The target is a DUF2591 domain-containing protein from Erwiniaceae.

Target sequence: MQTETVQTDELEGKALEWAVLKAIGGAWPKGAATTWDKAGYLINNLNIFLSSGGHKQMFIAYLDERAPSVGKTLPEAVYRAVVHASIGSWISVPVSILKA

Starting nanobody, numbered sequentially along the chain: QVQLQESGGGLVQAGDSLRLSCAASGRTSNINFMGWFRQAPGKEREFVAASFKKNIYADSVKGRFTISRNNAKNTVYLQMNSLKPEDTAVYYCVAIVSPDGSRSNNINSLAYWGQGTQVTVSS

Here is the predicted structure of the unmutated complex.
Amino acid sequence: MQTETVQTDELEGKALEWAVLKAIGGAWPKGAATTWDKAGYLINNLNIFLSSGGHKQMFIAYLDERAPSVGKTLPEAVYRAVVHASIGSWISVPVSILKA
Amino acid sequence: QVQLQESGGGLVQAGDSLRLSCAASGRTSNINFMGWFRQAPGKEREFVAASFKKNIYADSVKGRFTISRNNAKNTVYLQMNSLKPEDTAVYYCVAIVSPDGSRSNNINSLAYWGQGTQVTVSS
């Protein structure tokens, strides 16, 4: 399987969803069907702090006292924060997922 | 309700130092996080350093950058040593304000961003 190493802060869409699933050990709880359900699960279970607003529609998410992440949506910021905390600033992603 | 003014950016050579400043004004009593993000052309905005419960640094800047804060002046400083071309970016100050009585797990926090200051490091 071919992979490509990418920065966590550059992940979006399907690649980011794959990465966050990897970061949490491979399974979502039953009933977590939408992006928002999944983000809510993370917020509820991982002590995530959130900041919204600003003139640029940027969300900030941070886990405990770890480095915060930003995103254009709240799930994107949360997902990036979780990937940073579990995997780090760089992640290897299957090329097939990057091309999807 | 919070205004941020950055200063100290510029053009320098690799190995040089710069010191960035960010002064907050307005309703500053509830600022619990002040820090810096940066954005290089064509890249997403990334975290650099923050003064929070403790000082927090991105891995790429640990040992080279130092954050400090003067609470009396509501000002945060970023001392950037041993600059590299990959540090070239617009540096944005951010302040996160938590309303009184909404301390832990606060989803009502607001982020205020500065307009950015350019740092360019030539090789």
């Amino acid at each position: 399987m071919q992979t490509e190493t990418v920065q966590t802060d550059e992940l979006e869409g399907k690649a980011l969803e794959w990465a966050v699933l990897k970061a949490i050990g491979g399974a979502w709880p039953k009933g977590a069907a939408t992006t928002w359900d999944k983000a809510g699960y993370l917020i509820n279970n991982l002590n995530i702090f959130l900041s919204s607003g600003g003139h640029k529609q940027m969300f900030i998410a941070y886990l405990d006292e770890r480095a915060p992440s930003v995103g254009k949506t709240l799930p994107e910021a949360v997902y990036r924060a979780v990937v940073h905390a579990s995997i780090g600033s760089w992640i290897s992603v299957p090329v097939s997922i990057l091309k999807a | 309700q919070v205004q941020l003014q950055e200063s100290g950016g510029g053009l320098v050579q690799a190995g040089d130092s710069l010191r960035l400043s960010c002064a907050a004004s307005g309703r500053t009593s509830n600022i619990n996080f002040m820090g810096w993000f940066r954005q290089a052309p064509g890249k997403e905005r990334e975290f650099v350093a923050a003064s929070f419960k403790k000082n927090i640094y991105a891995d790429s800047v640990k040992g080279r950058f130092t954050i400090s804060r003067n609470n009396a002046k509501n000002t945060v400083y970023l001392q950037m040593n041993s600059l590299k071309p990959e540090d070239t970016a617009v540096y944005y100050c951010v302040a996160i304000v938590s309303p009184d009585g909404s301390r832990s797990n606060n989803i009502n926090s607001l982020a205020y961003w500065g307009q950015g200051t350019q740092v360019t490091v030539s090789s």

Every structure and binding effect described here is computed, not measured.

Q: The binder's Lys54 grazes target Glu65, Asn105 has no steady partner, and Asn106 brushes target Phe49 and Leu50. Does predicted binding survive K54S, N105S and N106D intact?

A: No, it weakens, and the starting design remains the template, the best design so far. No reliable pose emerges, and such light original contacts don't explain why.

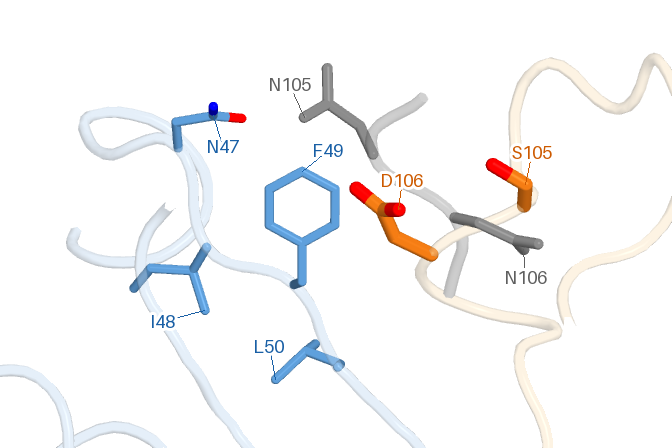
N106D and N105S beside target Asn47 to Leu50, with old side chains gray, new ones orange and target residues blue. These views use one predicted model apiece and draw its polar contacts as dashes; the text goes by what most predictions agree on, which may be fewer bonds.

Q: F52K changes a CDR2 ring resting on target Tyr62, and S109G a CDR3 serine against target Ser51. Is predicted binding stronger or weaker?

A: Weaker, so the template stays. The pose is too uncertain to show either mutation's effect.

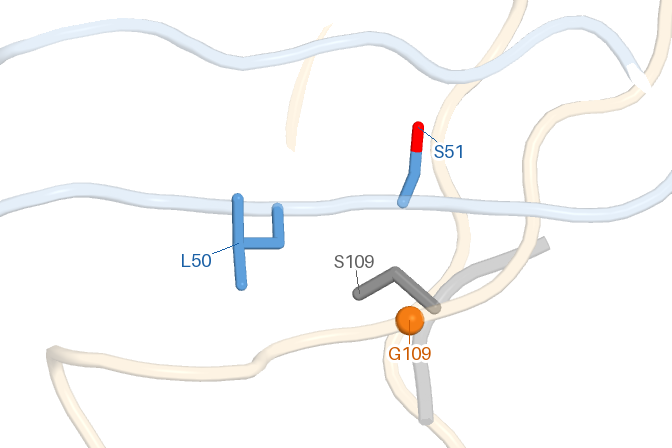
S109G beside target Leu50 and Ser51.

Q: In CDR3, Ser102 has no steady contact, Ser109 touches target Ser51, and Ala111 pairs backbones with target Ser52. Which direction does predicted binding move with S102D, S109G and A111S?

A: Upward, and this becomes the template. Gly109 forms a backbone hydrogen bond with target Leu50. Ser111 keeps the pairing and adds hydrogen bonds to the target backbone at Ser52 and Gly53, while Asp102 stays unengaged. A better fit along this target strand may outweigh CDR2's lost contacts with target Glu65 and Ala67.

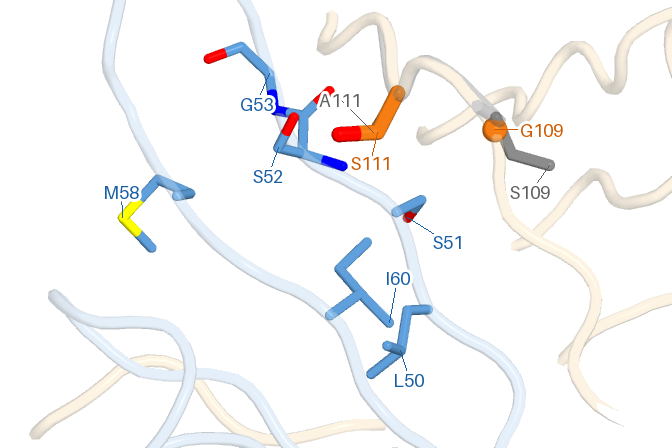
A111S and S109G along target Leu50 to Gly53.

Q: Binder Asn105 skims target Asn47 and Ile48, while Ser111 bonds to target Ser52 and Gly53. After N105L and S111V, is this predicted to be a worse binder than the template?

A: Yes, far worse, with no dependable pose. Valine lacks the hydroxyl and may crowd the strand, though N105L could also contribute.

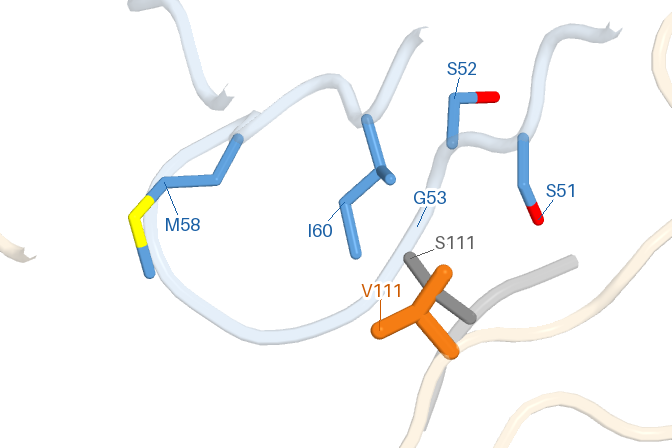
S111V near target Ser51, Ser52 and Gly53.

Q: Phe33 in CDR1 lies against target Pro68, and Arg103 in CDR3 has no steady partner. Would swapping in F33W and R103E be a predicted upgrade?

A: Yes, an upgrade, and both carry forward. Trp33 keeps the Pro68 contact, Glu103 grazes target Phe49, and binder Phe52, Lys53 and Ile56 settle against target Glu65. The larger ring may seat the neighboring loop better, but its effect can't be separated from R103E's.

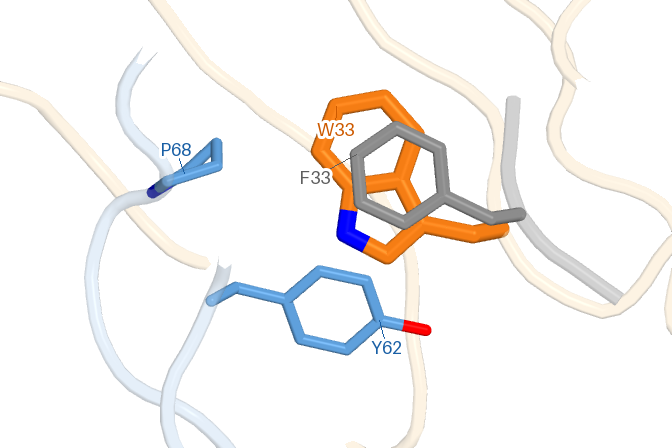
F33W with target Tyr62 and Pro68.

Q: Binder Ile56 rests on target Glu65 and Ala67, Asp59 brushes target Ser89, and Val94 skims target Ile60. Does modelled binding survive I56R, D59Y and V94M intact?

A: No, it weakens sharply, and the template stands. All the replacements are larger, so crowding is plausible, but there is no trustworthy pose to check.

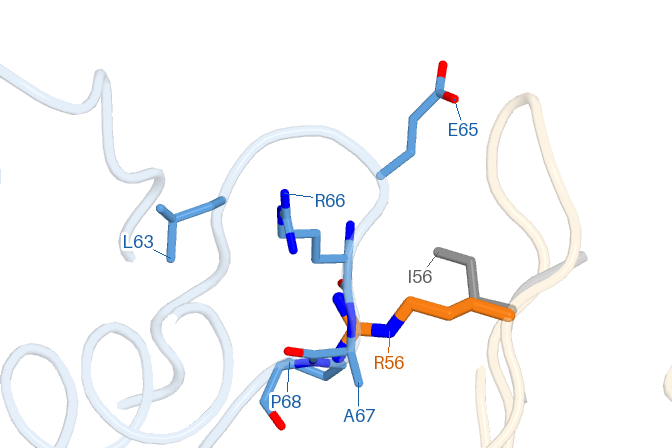
I56R near target Glu65 to Pro68, with the variant laid onto the earlier design's pose.

Q: I56L reshapes that same side chain on target Glu65 and Ala67, and S111G removes the one bonding to target Ser52 and Gly53. Stronger or weaker, by prediction?

A: Much weaker, so neither is kept. The pose is again uncertain. Glycine may loosen the strand pairing, or leucine may fit less well than isoleucine.

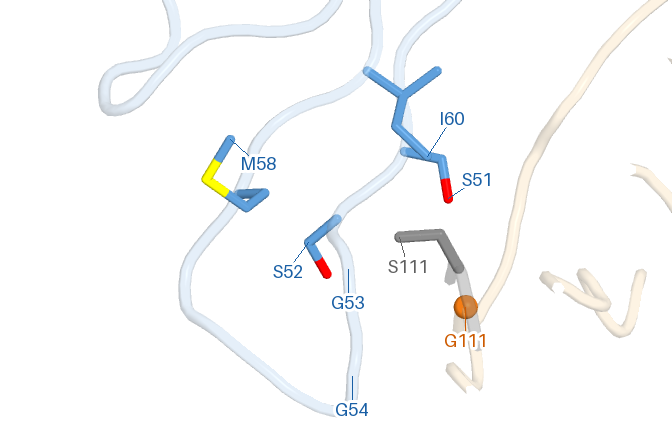
S111G near target Ser51 to Gly54.

Q: Binder Phe52 contacts target Tyr62 and Glu65, and Asp59 brushes target Ser89. The template's Asn106 now hydrogen-bonds to target Asn47 and the Ile48 and Leu50 backbone, and leans on target Phe49. Which way does predicted binding move with F52R, D59Y and N106D?

A: Downward, leaving the template in place. Arg52 keeps Tyr62 and bonds to the target's Asp64 backbone, but Tyr59 and Asp106 find no steady partners. Aspartate's side chain cannot donate a hydrogen bond as asparagine's does, which may undo that network.

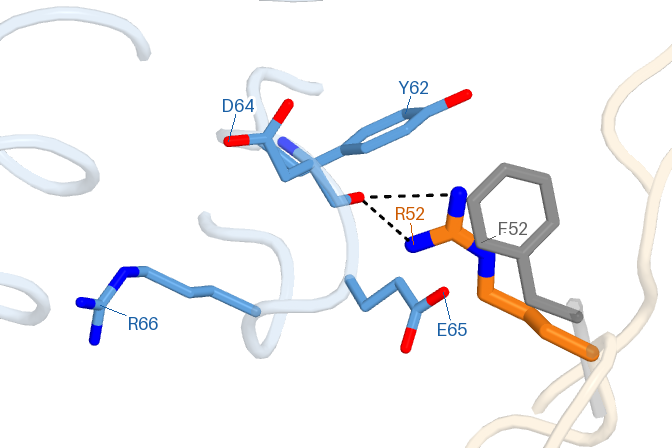
F52R beside target Tyr62, Asp64 and Glu65.

Q: Binder Lys53 touches target Glu65, Asn106 holds target Asn47 to Leu50, and Asn108 grazes Leu50. Do K53N, N106V and N108V make a worse predicted binder than the template?

A: Yes, much worse. Asn53 loses Glu65, Val106 merely brushes target Phe49, and Val108 still only grazes Leu50. Losing the hydrogen bonds at 106 and a positive charge near Glu65 probably both hurt.

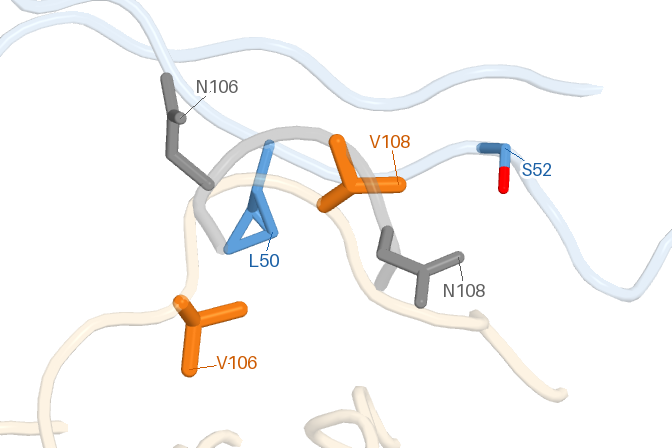
N106V and N108V near target Leu50 and Ser52, with the old binder laid onto the new pose.

Q: Binder Phe52 sits on target Tyr62 and Glu65, and Ile96 on target Ile60. Suppose someone swapped in F52L and I96L: is that a predicted upgrade?

A: No, a downgrade, and the template holds. Leu96 shifts to target Ser51 and Tyr62, and binder Trp33 also engages Tyr62. But Leu52 retains only a light touch on Glu65, and binder Ser111 loses its bond to target Gly53. Leucine may be too short to cover the tyrosine from position 52.

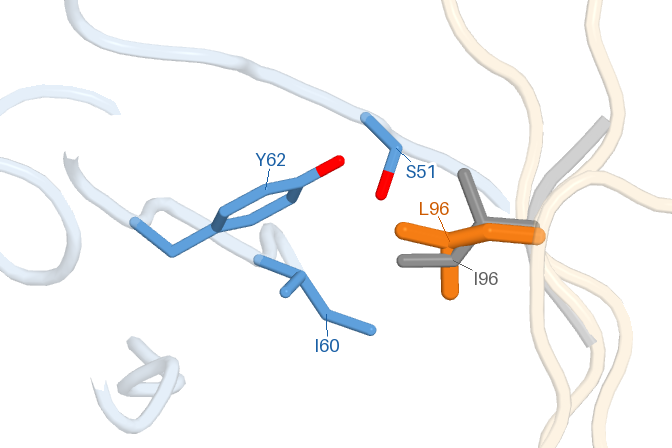
I96L among target Ser51, Ile60 and Tyr62.

Q: Binder Asn106 grips target Asn47 to Leu50, and Ser111 bonds to target Ser52 and Gly53. Does computed binding survive N106I and S111A intact?

A: No, it falls steeply, and both are dropped. Ile106 just grazes target Phe49, and Ala111 keeps only the backbone pairing with Ser52. Stripping polar side chains from both ends of this stretch likely explains the loss.

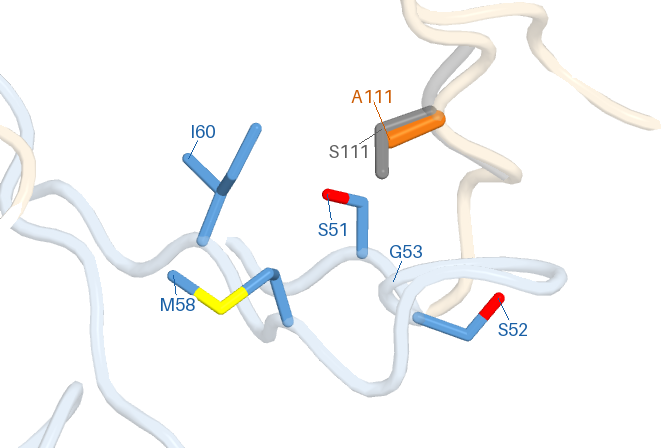
S111A near target Ser51, Ser52 and Gly53.

Q: In CDR3, Ile107 nestles against target Leu50, and Leu110 skims target Ser51 and Ser52. With I107D and L110K, is predicted binding stronger or weaker?

A: Far weaker, so the template is unchanged. Lys110 skims the same serines, but Asp107 leaves Leu50, and binder Asn106 loses its bonds to target Asn47 and Ile48. A charge facing greasy Leu50 probably unsettles the loop.

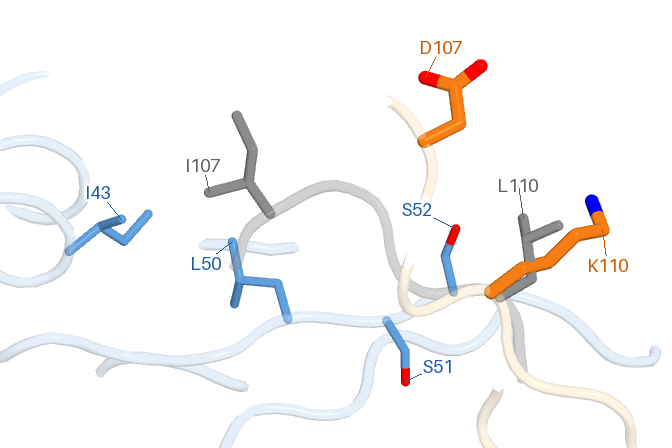
L110K and I107D near target Ile43 and Leu50 to Ser52.

Q: F52Y adds a hydroxyl to the binder ring on target Tyr62 and Glu65, and N106L replaces the amide holding target Asn47 to Leu50. Which direction does modelled binding move?

A: Downward, and neither is kept. Tyr52 preserves the old contacts, while Leu106 trades its network for a contact with target Ile43. That makes position 106 the likelier cause.

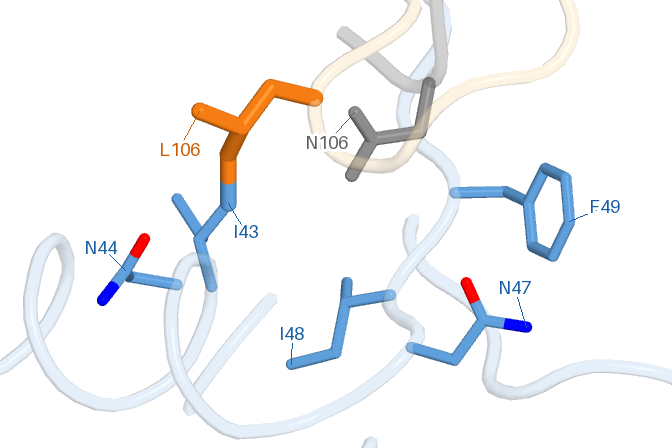
N106L near target Ile43 and Asn47 to Phe49.

Q: Binder Lys53 lies against target Glu65, and Asn106 against target Asn47 to Leu50. Is the K53D, N106F variant predicted to bind worse than the template?

A: Yes, it binds worse. Asp53 puts a negative charge beside Glu65, and Phe106 turns to target Leu74. Binder Asn108 picks up target Phe49 and the Leu50 backbone, perhaps offsetting some of the loss.

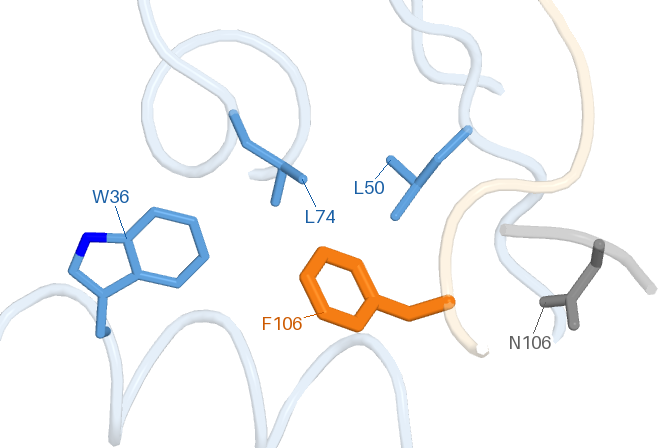
N106F with target Trp36, Leu50 and Leu74, with the old binder laid onto the new pose.

Q: Binder Phe52 touches target Tyr62 and Glu65, and Ile107 touches target Leu50. Would swapping in F52K and I107V upgrade predicted binding?

A: Yes, and this is the new template. Lys52 lies along Tyr62 and hydrogen-bonds to the target's Asp64 backbone, while binder Trp33 gains packing and a hydrogen bond with Tyr62. Val107 only brushes target Ile43 and Leu50. Lysine's long stem and charged tip seem to suit this acidic loop, but F52K lost earlier with S109G on the starting design, so context apparently matters.

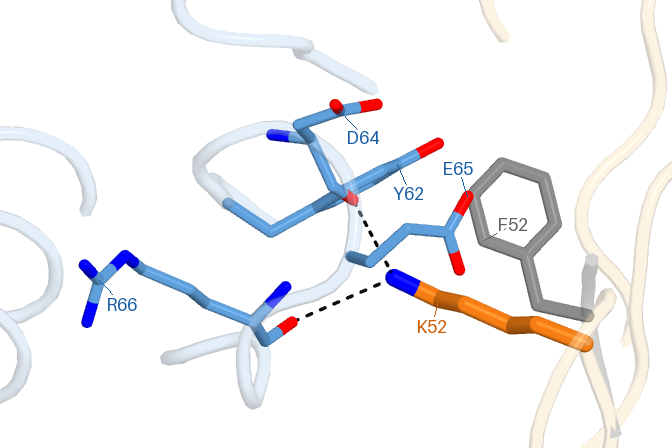
F52K beside target Tyr62, Asp64 and Glu65.

Q: Binder Ile56 spans target Glu65, Arg66 and Ala67, and Leu110 skims target Ser51 and Ser52. Does predicted binding survive I56E and L110Q intact?

A: No, it weakens, and the template stays. Gln110 skims the same serines, while Glu56 keeps Arg66 and Ala67 but loses Glu65, plausibly through charge repulsion.

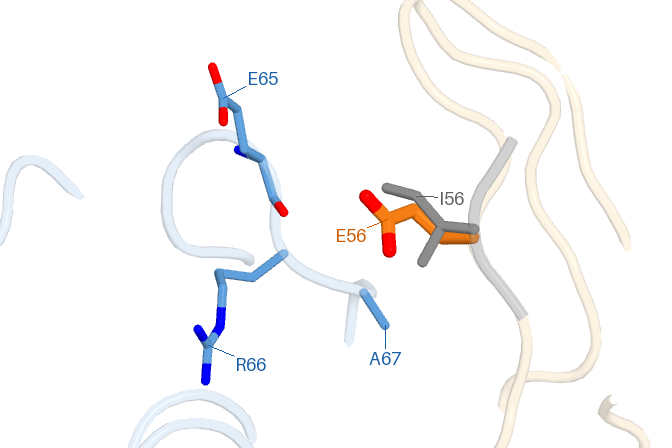
I56E beside target Glu65, Arg66 and Ala67.

The best design overall carries F33W, F52K, S102D, R103E, I107V, S109G and A111S. It is predicted to bind far better than the start, with a confidently modelled interface.

Final sequence: QVQLQESGGGLVQAGDSLRLSCAASGRTSNINWMGWFRQAPGKEREFVAASKKKNIYADSVKGRFTISRNNAKNTVYLQMNSLKPEDTAVYYCVAIVSPDGDESNNVNGLSYWGQGTQVTVSS

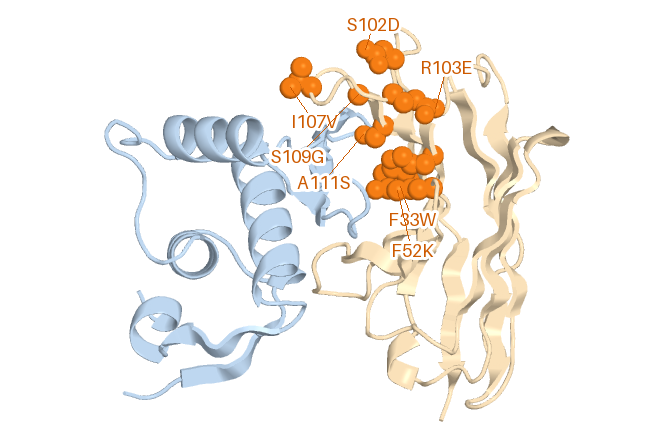
The final complex, with the target pale blue, the binder pale orange and side chains that differ from the start as orange spheres.

The predictions favor a CDR3 that pairs backbones with the target's Leu50 to Ser52 strand, using Asn106, Gly109 and Ser111. Asn106 also bonds to target Asn47 and Ile48, and every variant replacing it fared worse. The same holds for Ser111, although the final model shows only its backbone bond. Position 107 appears to suit a hydrophobic side chain.

Around target Tyr62 to Pro68, the models favor a large aromatic at binder position 33, lysines at 52 and 53, and isoleucine at 56. The framework, never mutated here, carries much of the rest: binder Phe37, Phe47 and Trp113 cover target Met58, Ile60, Ala67, Pro68 and Val70, and binder Glu44 forms salt bridges with target Lys72 and Arg80.

The predictions argue against acidic residues at binder positions 53, 56 and 107, and against trading the polar side chains at 106 and 111 for greasy ones. Since every variant combined mutations, each of these preferences is an inference.